Mutational analysis of a nanobody designed against CcmA

The target is the bacterial cell shape protein CcmA.

Target sequence: MFNKDEKIKIKDAETIIGPSVKVKGEFNGQGDIIIEGIFEGTLKTANALYVGDKAKVKADIEAKDARVGGEIIGNLKLRGYLEIGPVAKIFGDIEATSLSVAQGAIINGDIKMSHEKQPAAKNGKADETNE

Starting nanobody, numbered sequentially rather than by an antibody scheme: EVQLVESGGGLVQPGGSLTLSCAASGFRFHLYGMAWYRQAPGKKRELVAGINSFGITKYMDSVKGRFTISRDNAKNSVYLQMNSLRAEDTAVYYCAAGPFLSSRPAYWGQGTLVTVSS

Predicted complex (target, then binder):
């Protein structure tokens, strides 16, 4: 019709689950996903996942990048960068290429990074730099 | 519409101080990393300082101890306090935003000129 390659600007569309919402299920998306409430199931996106400070996510997660401020129970498989906030709690395994962990975060599980796997790195001690 | 509006640039003597401000709108500011870049004539744009969404900062070596980046999420603003200014700090300073500081910024301001000269 118009241009066969032209899209209505939906490339950067966000999916937002608000703080009073609980969702159970399987979500597969291409854009950013923002979880401020409760999610249970599986989450996949081609882009970034944002988990708010009061959010609770019980899910296996695949994404490019993630910012985690709240609680995750499940495994994170990321192709890129992970930021973990000071009140975050992550129970499960993490795969990422780069990691930033604020002082106070709780991580209980294995962490795999693209170039490093150390016996003493289970709790993120070797990867954490408190600036 | 995303907007990053810098202010506070100007002419200042060597050894002086200047505070740059950047007011942000049109995106979820508290989820984004913010940064200041600068570009002197004929040079590539370079990262000066960054602050991620959780407040963790980083600085280029030549400004450590002289510059301080900070953010105020209630005002959707980021600041660069520049002390002990030198002639080599003369540049156009750009506010930038991106979800992660390690990635190229998604949004840029128009820039504010800082001139350090006698």

All structures and effects on binding described here are computed estimates, presumably reasonable but never measured.

1. The first mutant adds p.His30Glu + p.Ser53Asp to the starting nanobody, which serves as the reference, and predicted affinity decreases sharply. In the reference, His30 of CDR1 only grazes target Arg67, while Ser53 of CDR2 rests against that arginine and hydrogen-bonds to it. The mutant has no reliable binding pose, so its contacts are unknown. Acidic side chains might seem to suit an arginine, but nearby target Glu36 and Glu83 could repel them. The effects of the two mutations cannot be separated.

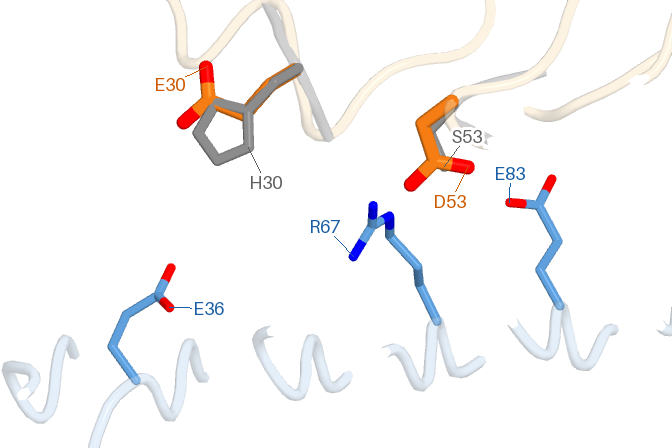
The p.His30Glu + p.Ser53Asp mutant is overlaid on the reference pose, with old side chains in gray, new ones in orange and target Glu36, Arg67 and Glu83 in blue. Only one of the repeated predictions is pictured each time, with dashes for its possible hydrogen bonds; a bond that most other predictions lack is treated as absent in the text.

2. With p.Phe54Gln in CDR2, predicted affinity decreases greatly. The reference phenylalanine lies across target Arg67, Val68 and Gly69 and the stretch from Glu83 to Pro86. Glycines leave the backbone exposed, offering a surface well suited to a flat ring. Flexible, polar glutamine probably cannot cover it as well, and the mutant is not placed with any certainty.

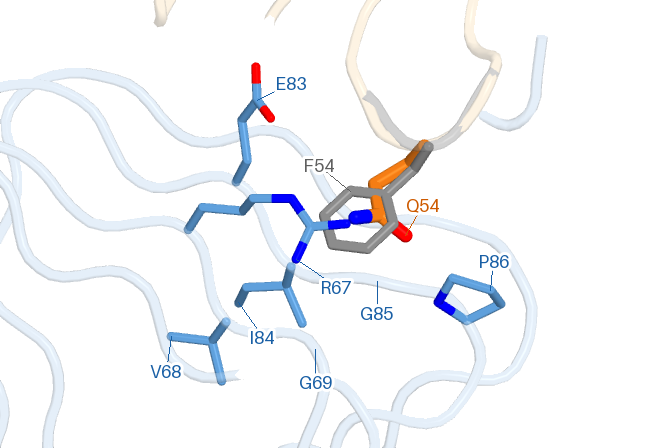
The p.Phe54Gln mutant is superimposed on the reference pose beside target Arg67 to Gly69 and Glu83 to Pro86.

3. The pair p.Ser53Ala + p.Pro99Leu brings a large decrease in predicted affinity. Alanine lacks the hydroxyl with which Ser53 can bond to target Arg67. Leucine replaces a CDR3 proline that lightly brushes target Tyr50 and Glu83 and may stiffen its loop. No dependable pose emerges, and this mutant alone cannot show which loss matters.

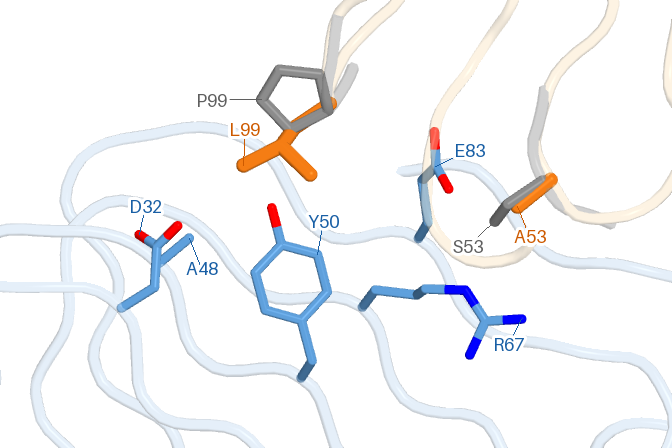
The mutations p.Ser53Ala + p.Pro99Leu are laid onto the reference pose near target Tyr50, Arg67 and Glu83.

4. For p.Leu31Ile in CDR1, predicted affinity decreases steeply. Leu31 nestles against target Ile34, Tyr50 and Arg67, whereas the isoleucine mutant has no well-defined placement. The two side chains are equal in size and similarly hydrophobic, so shape is the likely cause: isoleucine branches next to the backbone and may fit this patch poorly.

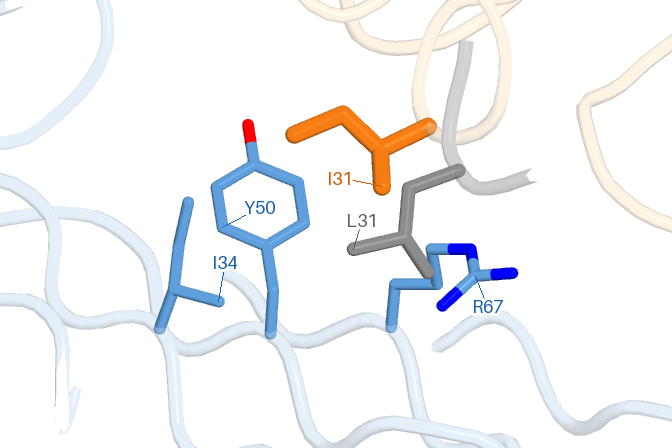
The p.Leu31Ile site is shown with target Ile34, Tyr50 and Arg67.

5. Combining p.Arg28Gln + p.Ser102Thr strongly decreases predicted affinity. In the reference, Arg28 of CDR1 forms a salt bridge with target Glu14 and leans on target Ile34, while Ser102 of CDR3 just reaches target Tyr81. Neutral glutamine cannot keep a salt bridge, which is a plausible cost. However, the mutant's pose is uncertain, and the threonine may also contribute.

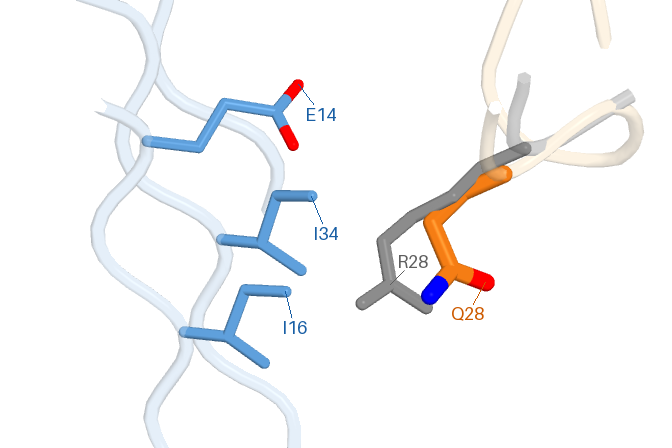
The p.Arg28Gln mutation appears beside target Glu14, Ile16 and Ile34.

6. When p.Ser53Ala is made alone, predicted affinity decreases sharply. Ser53 hydrogen-bonds to target Arg67 in the reference, and removing just its hydroxyl leaves no trustworthy pose, suggesting that this bond helps anchor CDR2. The mutation is enough to account for the result of mutant 3, although the effect of leucine at binder position 99 remains unknown.

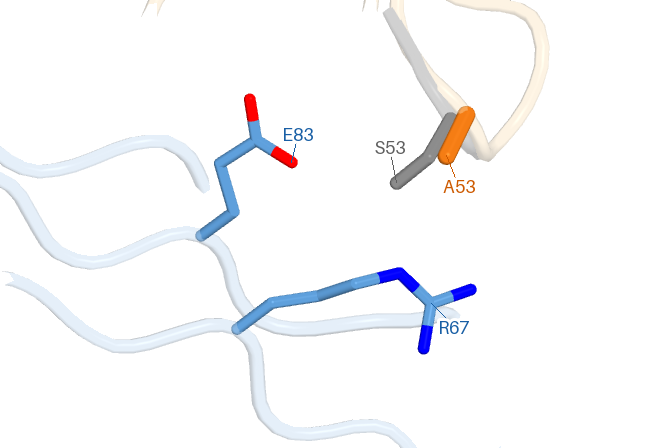
The p.Ser53Ala mutant is overlaid on the reference pose with target Arg67 and Glu83.

7. The mutation p.Phe54Asp causes a large decrease in predicted affinity. The ring that covers the target surface around Gly69, Gly85 and Pro86 gives way to a short, charged side chain, and no reliable complex is obtained. As with glutamine, lost packing is the simplest explanation. Repulsion from target Glu83 may add to it.

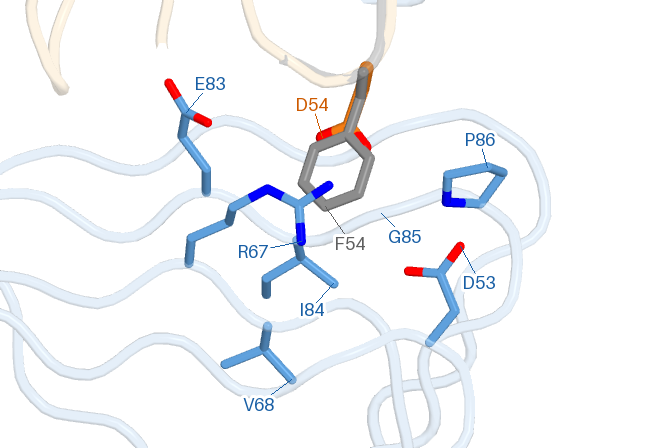
The p.Phe54Asp mutant is set on the reference pose among target Asp53, Arg67, Val68 and Glu83 to Pro86.

8. After p.Asn52Asp in CDR2, predicted affinity decreases greatly. Asn52 sits against target Glu83 in the reference. Aspartate has almost the same shape, but it exchanges a hydrogen-bond donor for a negative charge beside that glutamate. Repulsion is a reasonable inference, although the mutant's pose is too uncertain to show it.

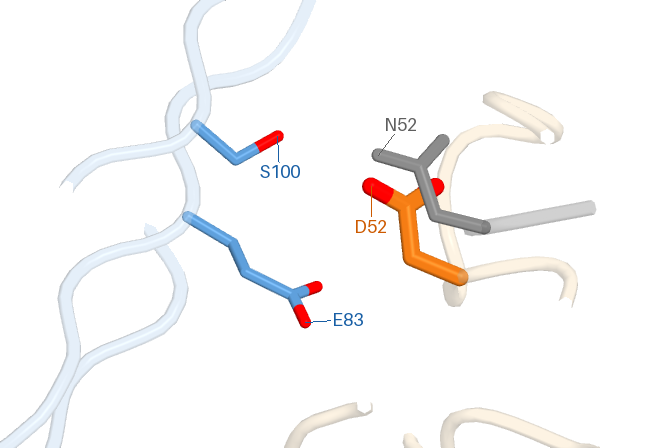
The p.Asn52Asp site is drawn with target Glu83 and Ser100.

9. With p.His30Asp + p.Leu31Tyr in CDR1, predicted affinity increases. Tyr31 keeps the contacts of leucine with target Ile34, Tyr50 and Arg67, extends to target Glu36 and Gly52, and hydrogen-bonds to that glutamate. Asp30, like the histidine before it, only skims target Arg67. Elsewhere, binder Arg28 gains a salt bridge with target Glu36, and binder Pro99 settles against target Tyr50. The contacts point to tyrosine, whose ring supplies packing surface and whose hydroxyl can donate to a carboxylate, but neither mutation is tested alone. Both are carried forward in the new reference.

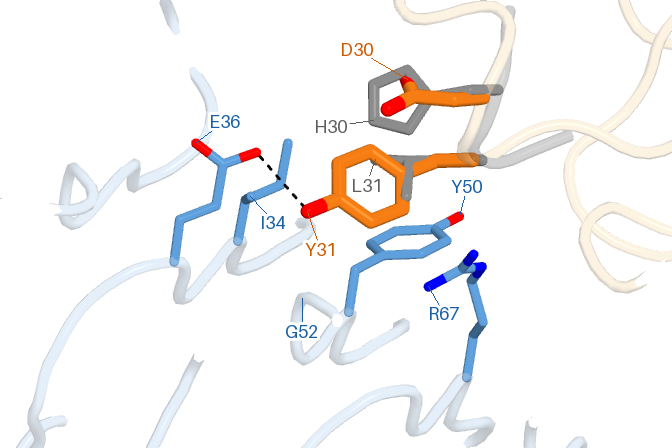
The mutations p.His30Asp + p.Leu31Tyr are shown with target Ile34, Glu36, Tyr50, Gly52 and Arg67.

10. Introducing p.Phe54Asn into this reference decreases predicted affinity steeply. Phe54 still spans target Arg67 to Gly69 and Glu83 to Pro86 before the change, and afterward the nanobody cannot be positioned reliably. Glutamine, aspartate and asparagine all give the same result, which suggests that loss of the broad hydrophobic ring matters more than the charge of its replacement.

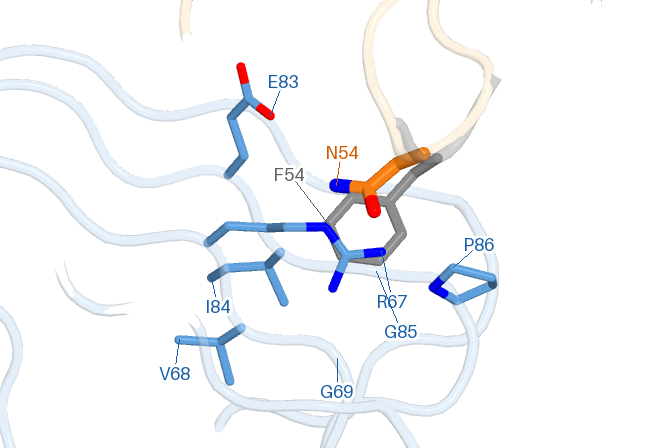
The p.Phe54Asn mutant is superimposed on the reference pose next to target Arg67 to Gly69 and Glu83 to Pro86.

11. The charge reversal p.Asp30Arg produces a large decrease in predicted affinity. Asp30 has only a glancing contact with target Arg67, and the mutant yields no dependable pose, so the contacts do not explain the size of the effect. A long, positive side chain might repel target Arg67 or disturb CDR1.

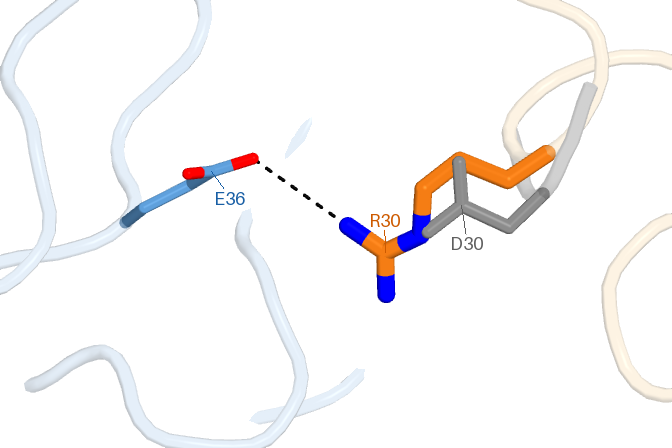
The p.Asp30Arg site is shown alongside target Glu36.

12. For p.Arg28His, predicted affinity decreases. The salt bridge from Arg28 to target Glu36 is lost, and histidine instead hydrogen-bonds to target Glu14 and rests on target Ile34. In CDR2, Ser53 also loses its packing against target Arg67, as does Ile56 against target Ala102. A shorter, mostly neutral side chain apparently does not make up for the charged pair.

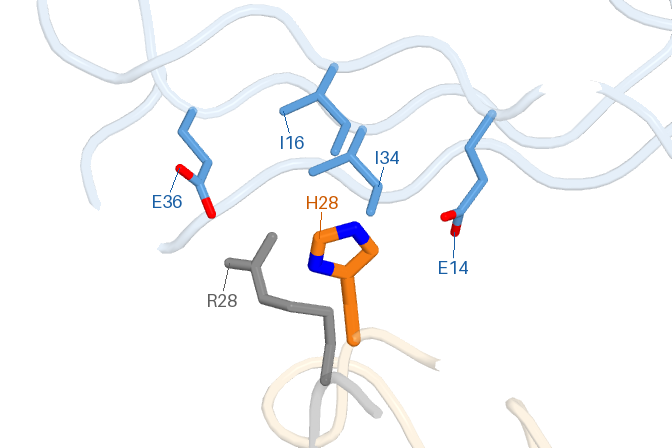
The p.Arg28His mutation is drawn with target Glu14, Ile16, Ile34 and Glu36.

13. At the same position, p.Arg28Tyr decreases predicted affinity. Tyrosine lies against target Glu14 and Ile34 but cannot form the salt bridge with target Glu36. Together with the histidine mutant, this suggests that this acidic part of the target is better served by a long, positive side chain than by ring packing.

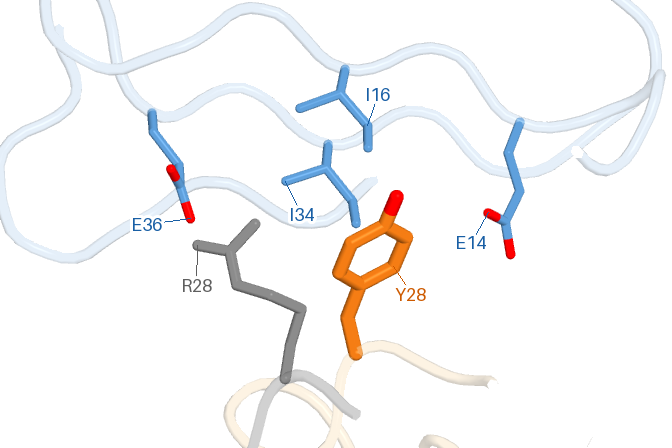
The p.Arg28Tyr site appears among target Glu14, Ile16, Ile34 and Glu36.

14. The double mutant p.Arg28Gly + p.Asn52Pro shows a sharp decrease in predicted affinity. Glycine removes the side chain that pairs with target Glu36. Proline replaces an asparagine that, in this reference, makes only faint contact with target Glu83 and Ser100, and its rigid ring could distort CDR2 just ahead of Ser53 and Phe54. No reliable pose results, and either mutation or both may be responsible.

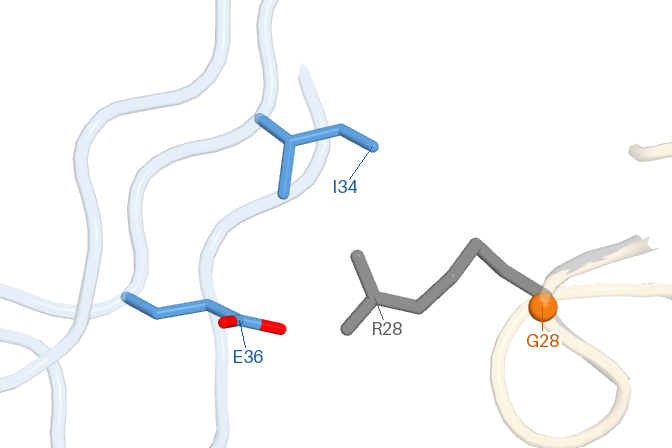
The p.Arg28Gly mutation is overlaid on the reference pose near target Ile34 and Glu36.

15. With p.Arg28Phe + p.Ser102Asn, predicted affinity decreases greatly. The mutant gives up the salt bridge to target Glu36, alters a CDR3 serine that now sits against target Tyr81, and has no convincing placement. The similar tyrosine at position 28 costs less, so the asparagine may share the blame, but no mutant isolates it.

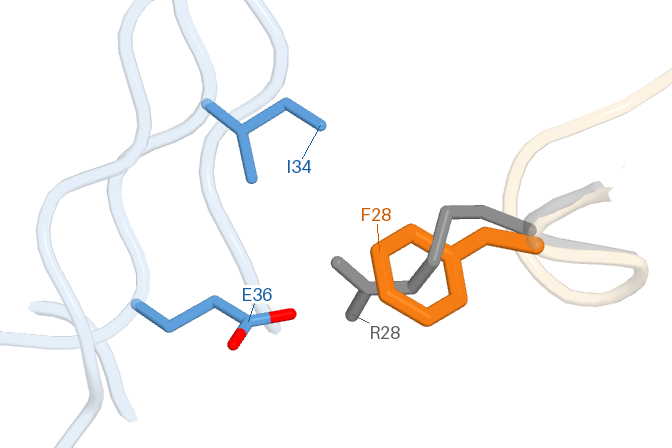
The p.Arg28Phe mutation is laid onto the reference pose beside target Ile34 and Glu36.

16. After p.Phe100Thr in CDR3, predicted affinity increases greatly. Phe100 presses on target Ala48, Asp65, Ala66, Arg67 and Glu83, whereas threonine lies against target Tyr81 and Glu83, and the pose shifts. Binder Tyr32 now hydrogen-bonds to target Asp32 and meets target Tyr50, and binder Asn52 gains a hydrogen bond to target Glu83. Binder Ser53 loses its packing against target Arg67 but keeps the hydrogen bond. A small, polar residue probably suits these charged surroundings better than a bulky ring and lets the other loops seat more favorably. A side chain with extensive contacts is therefore not always the best choice for its position. This mutant becomes the reference.

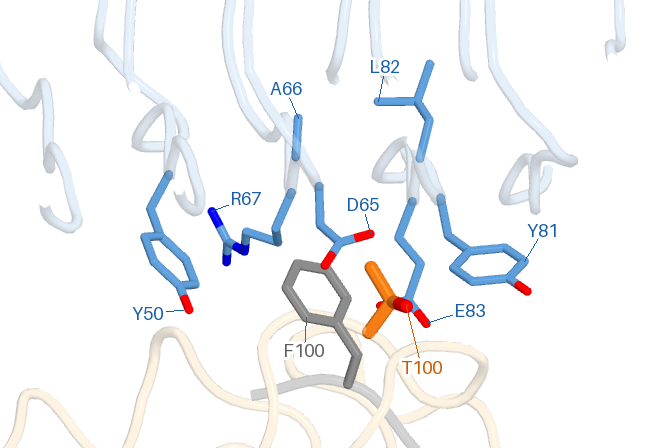
The p.Phe100Thr site is shown with target Tyr50, Asp65, Ala66, Arg67, Tyr81 and Glu83.

17. Adding p.Asp30Asn + p.Ser53Met leads to a large decrease in predicted affinity. Asparagine neutralizes a residue at the fringe of target Arg67, while methionine replaces the serine that hydrogen-bonds to it with a larger, nonpolar side chain. The resulting pose is unreliable. Loss of the hydroxyl would agree with mutant 6, though a contribution from position 30 cannot be excluded.

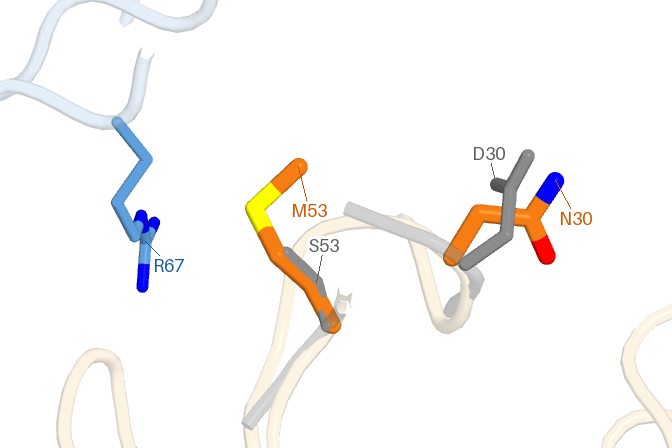
The mutations p.Asp30Asn + p.Ser53Met are drawn with target Arg67.

The best design overall is mutant 16, which carries p.His30Asp + p.Leu31Tyr + p.Phe100Thr. Its predicted affinity is far higher than that of the starting nanobody, and its interface is modelled with confidence.

Final sequence: EVQLVESGGGLVQPGGSLTLSCAASGFRFDYYGMAWYRQAPGKKRELVAGINSFGITKYMDSVKGRFTISRDNAKNSVYLQMNSLRAEDTAVYYCAAGPTLSSRPAYWGQGTLVTVSS

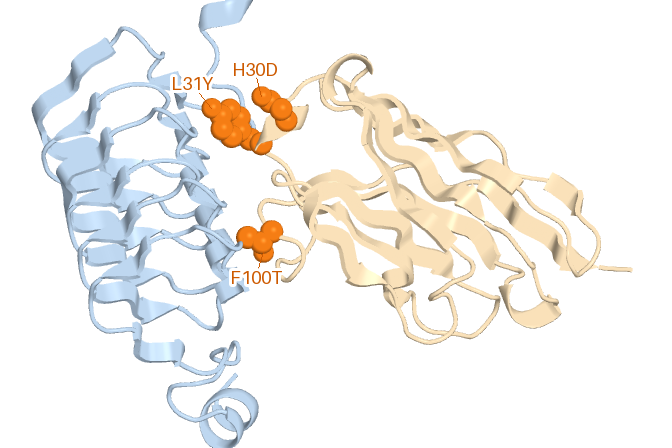
The whole final complex is shown with the target in pale blue, the nanobody in pale orange and the side chains that differ from the start as orange spheres.

Against this target, the predictions favor aromatic side chains at binder positions 31 and 54, flanking target Arg67. Tyr31 covers target Ile34 and Tyr50 and bonds to target Glu36, while Phe54 lies over target Gly69 and Glu83 to Pro86. Around these rings, they favor partners for the target's charged groups: a positive Arg28 for target Glu36, the hydroxyl of Ser53 for target Arg67, and a neutral Asn52 for target Glu83.

In CDR3, the predictions prefer small, polar threonine to phenylalanine at position 100. In the resulting pose, binder Pro99 rests on target Ala48, Tyr50 and Asp65, the backbone of binder Leu101 bonds to target Glu83, binder Ser102 meets target Tyr81, and binder Ser103 bonds to target Asp65. Binder Tyr32 and Ile56 add support from the other loops, although none of these supporting residues is tested alone.

The binder changes that the predictions disfavor are polar replacements for the ring at 54, loss of the hydroxyl at 53, a negative charge at 52, isoleucine at 31, arginine at 30 and loss of the positive charge at 28.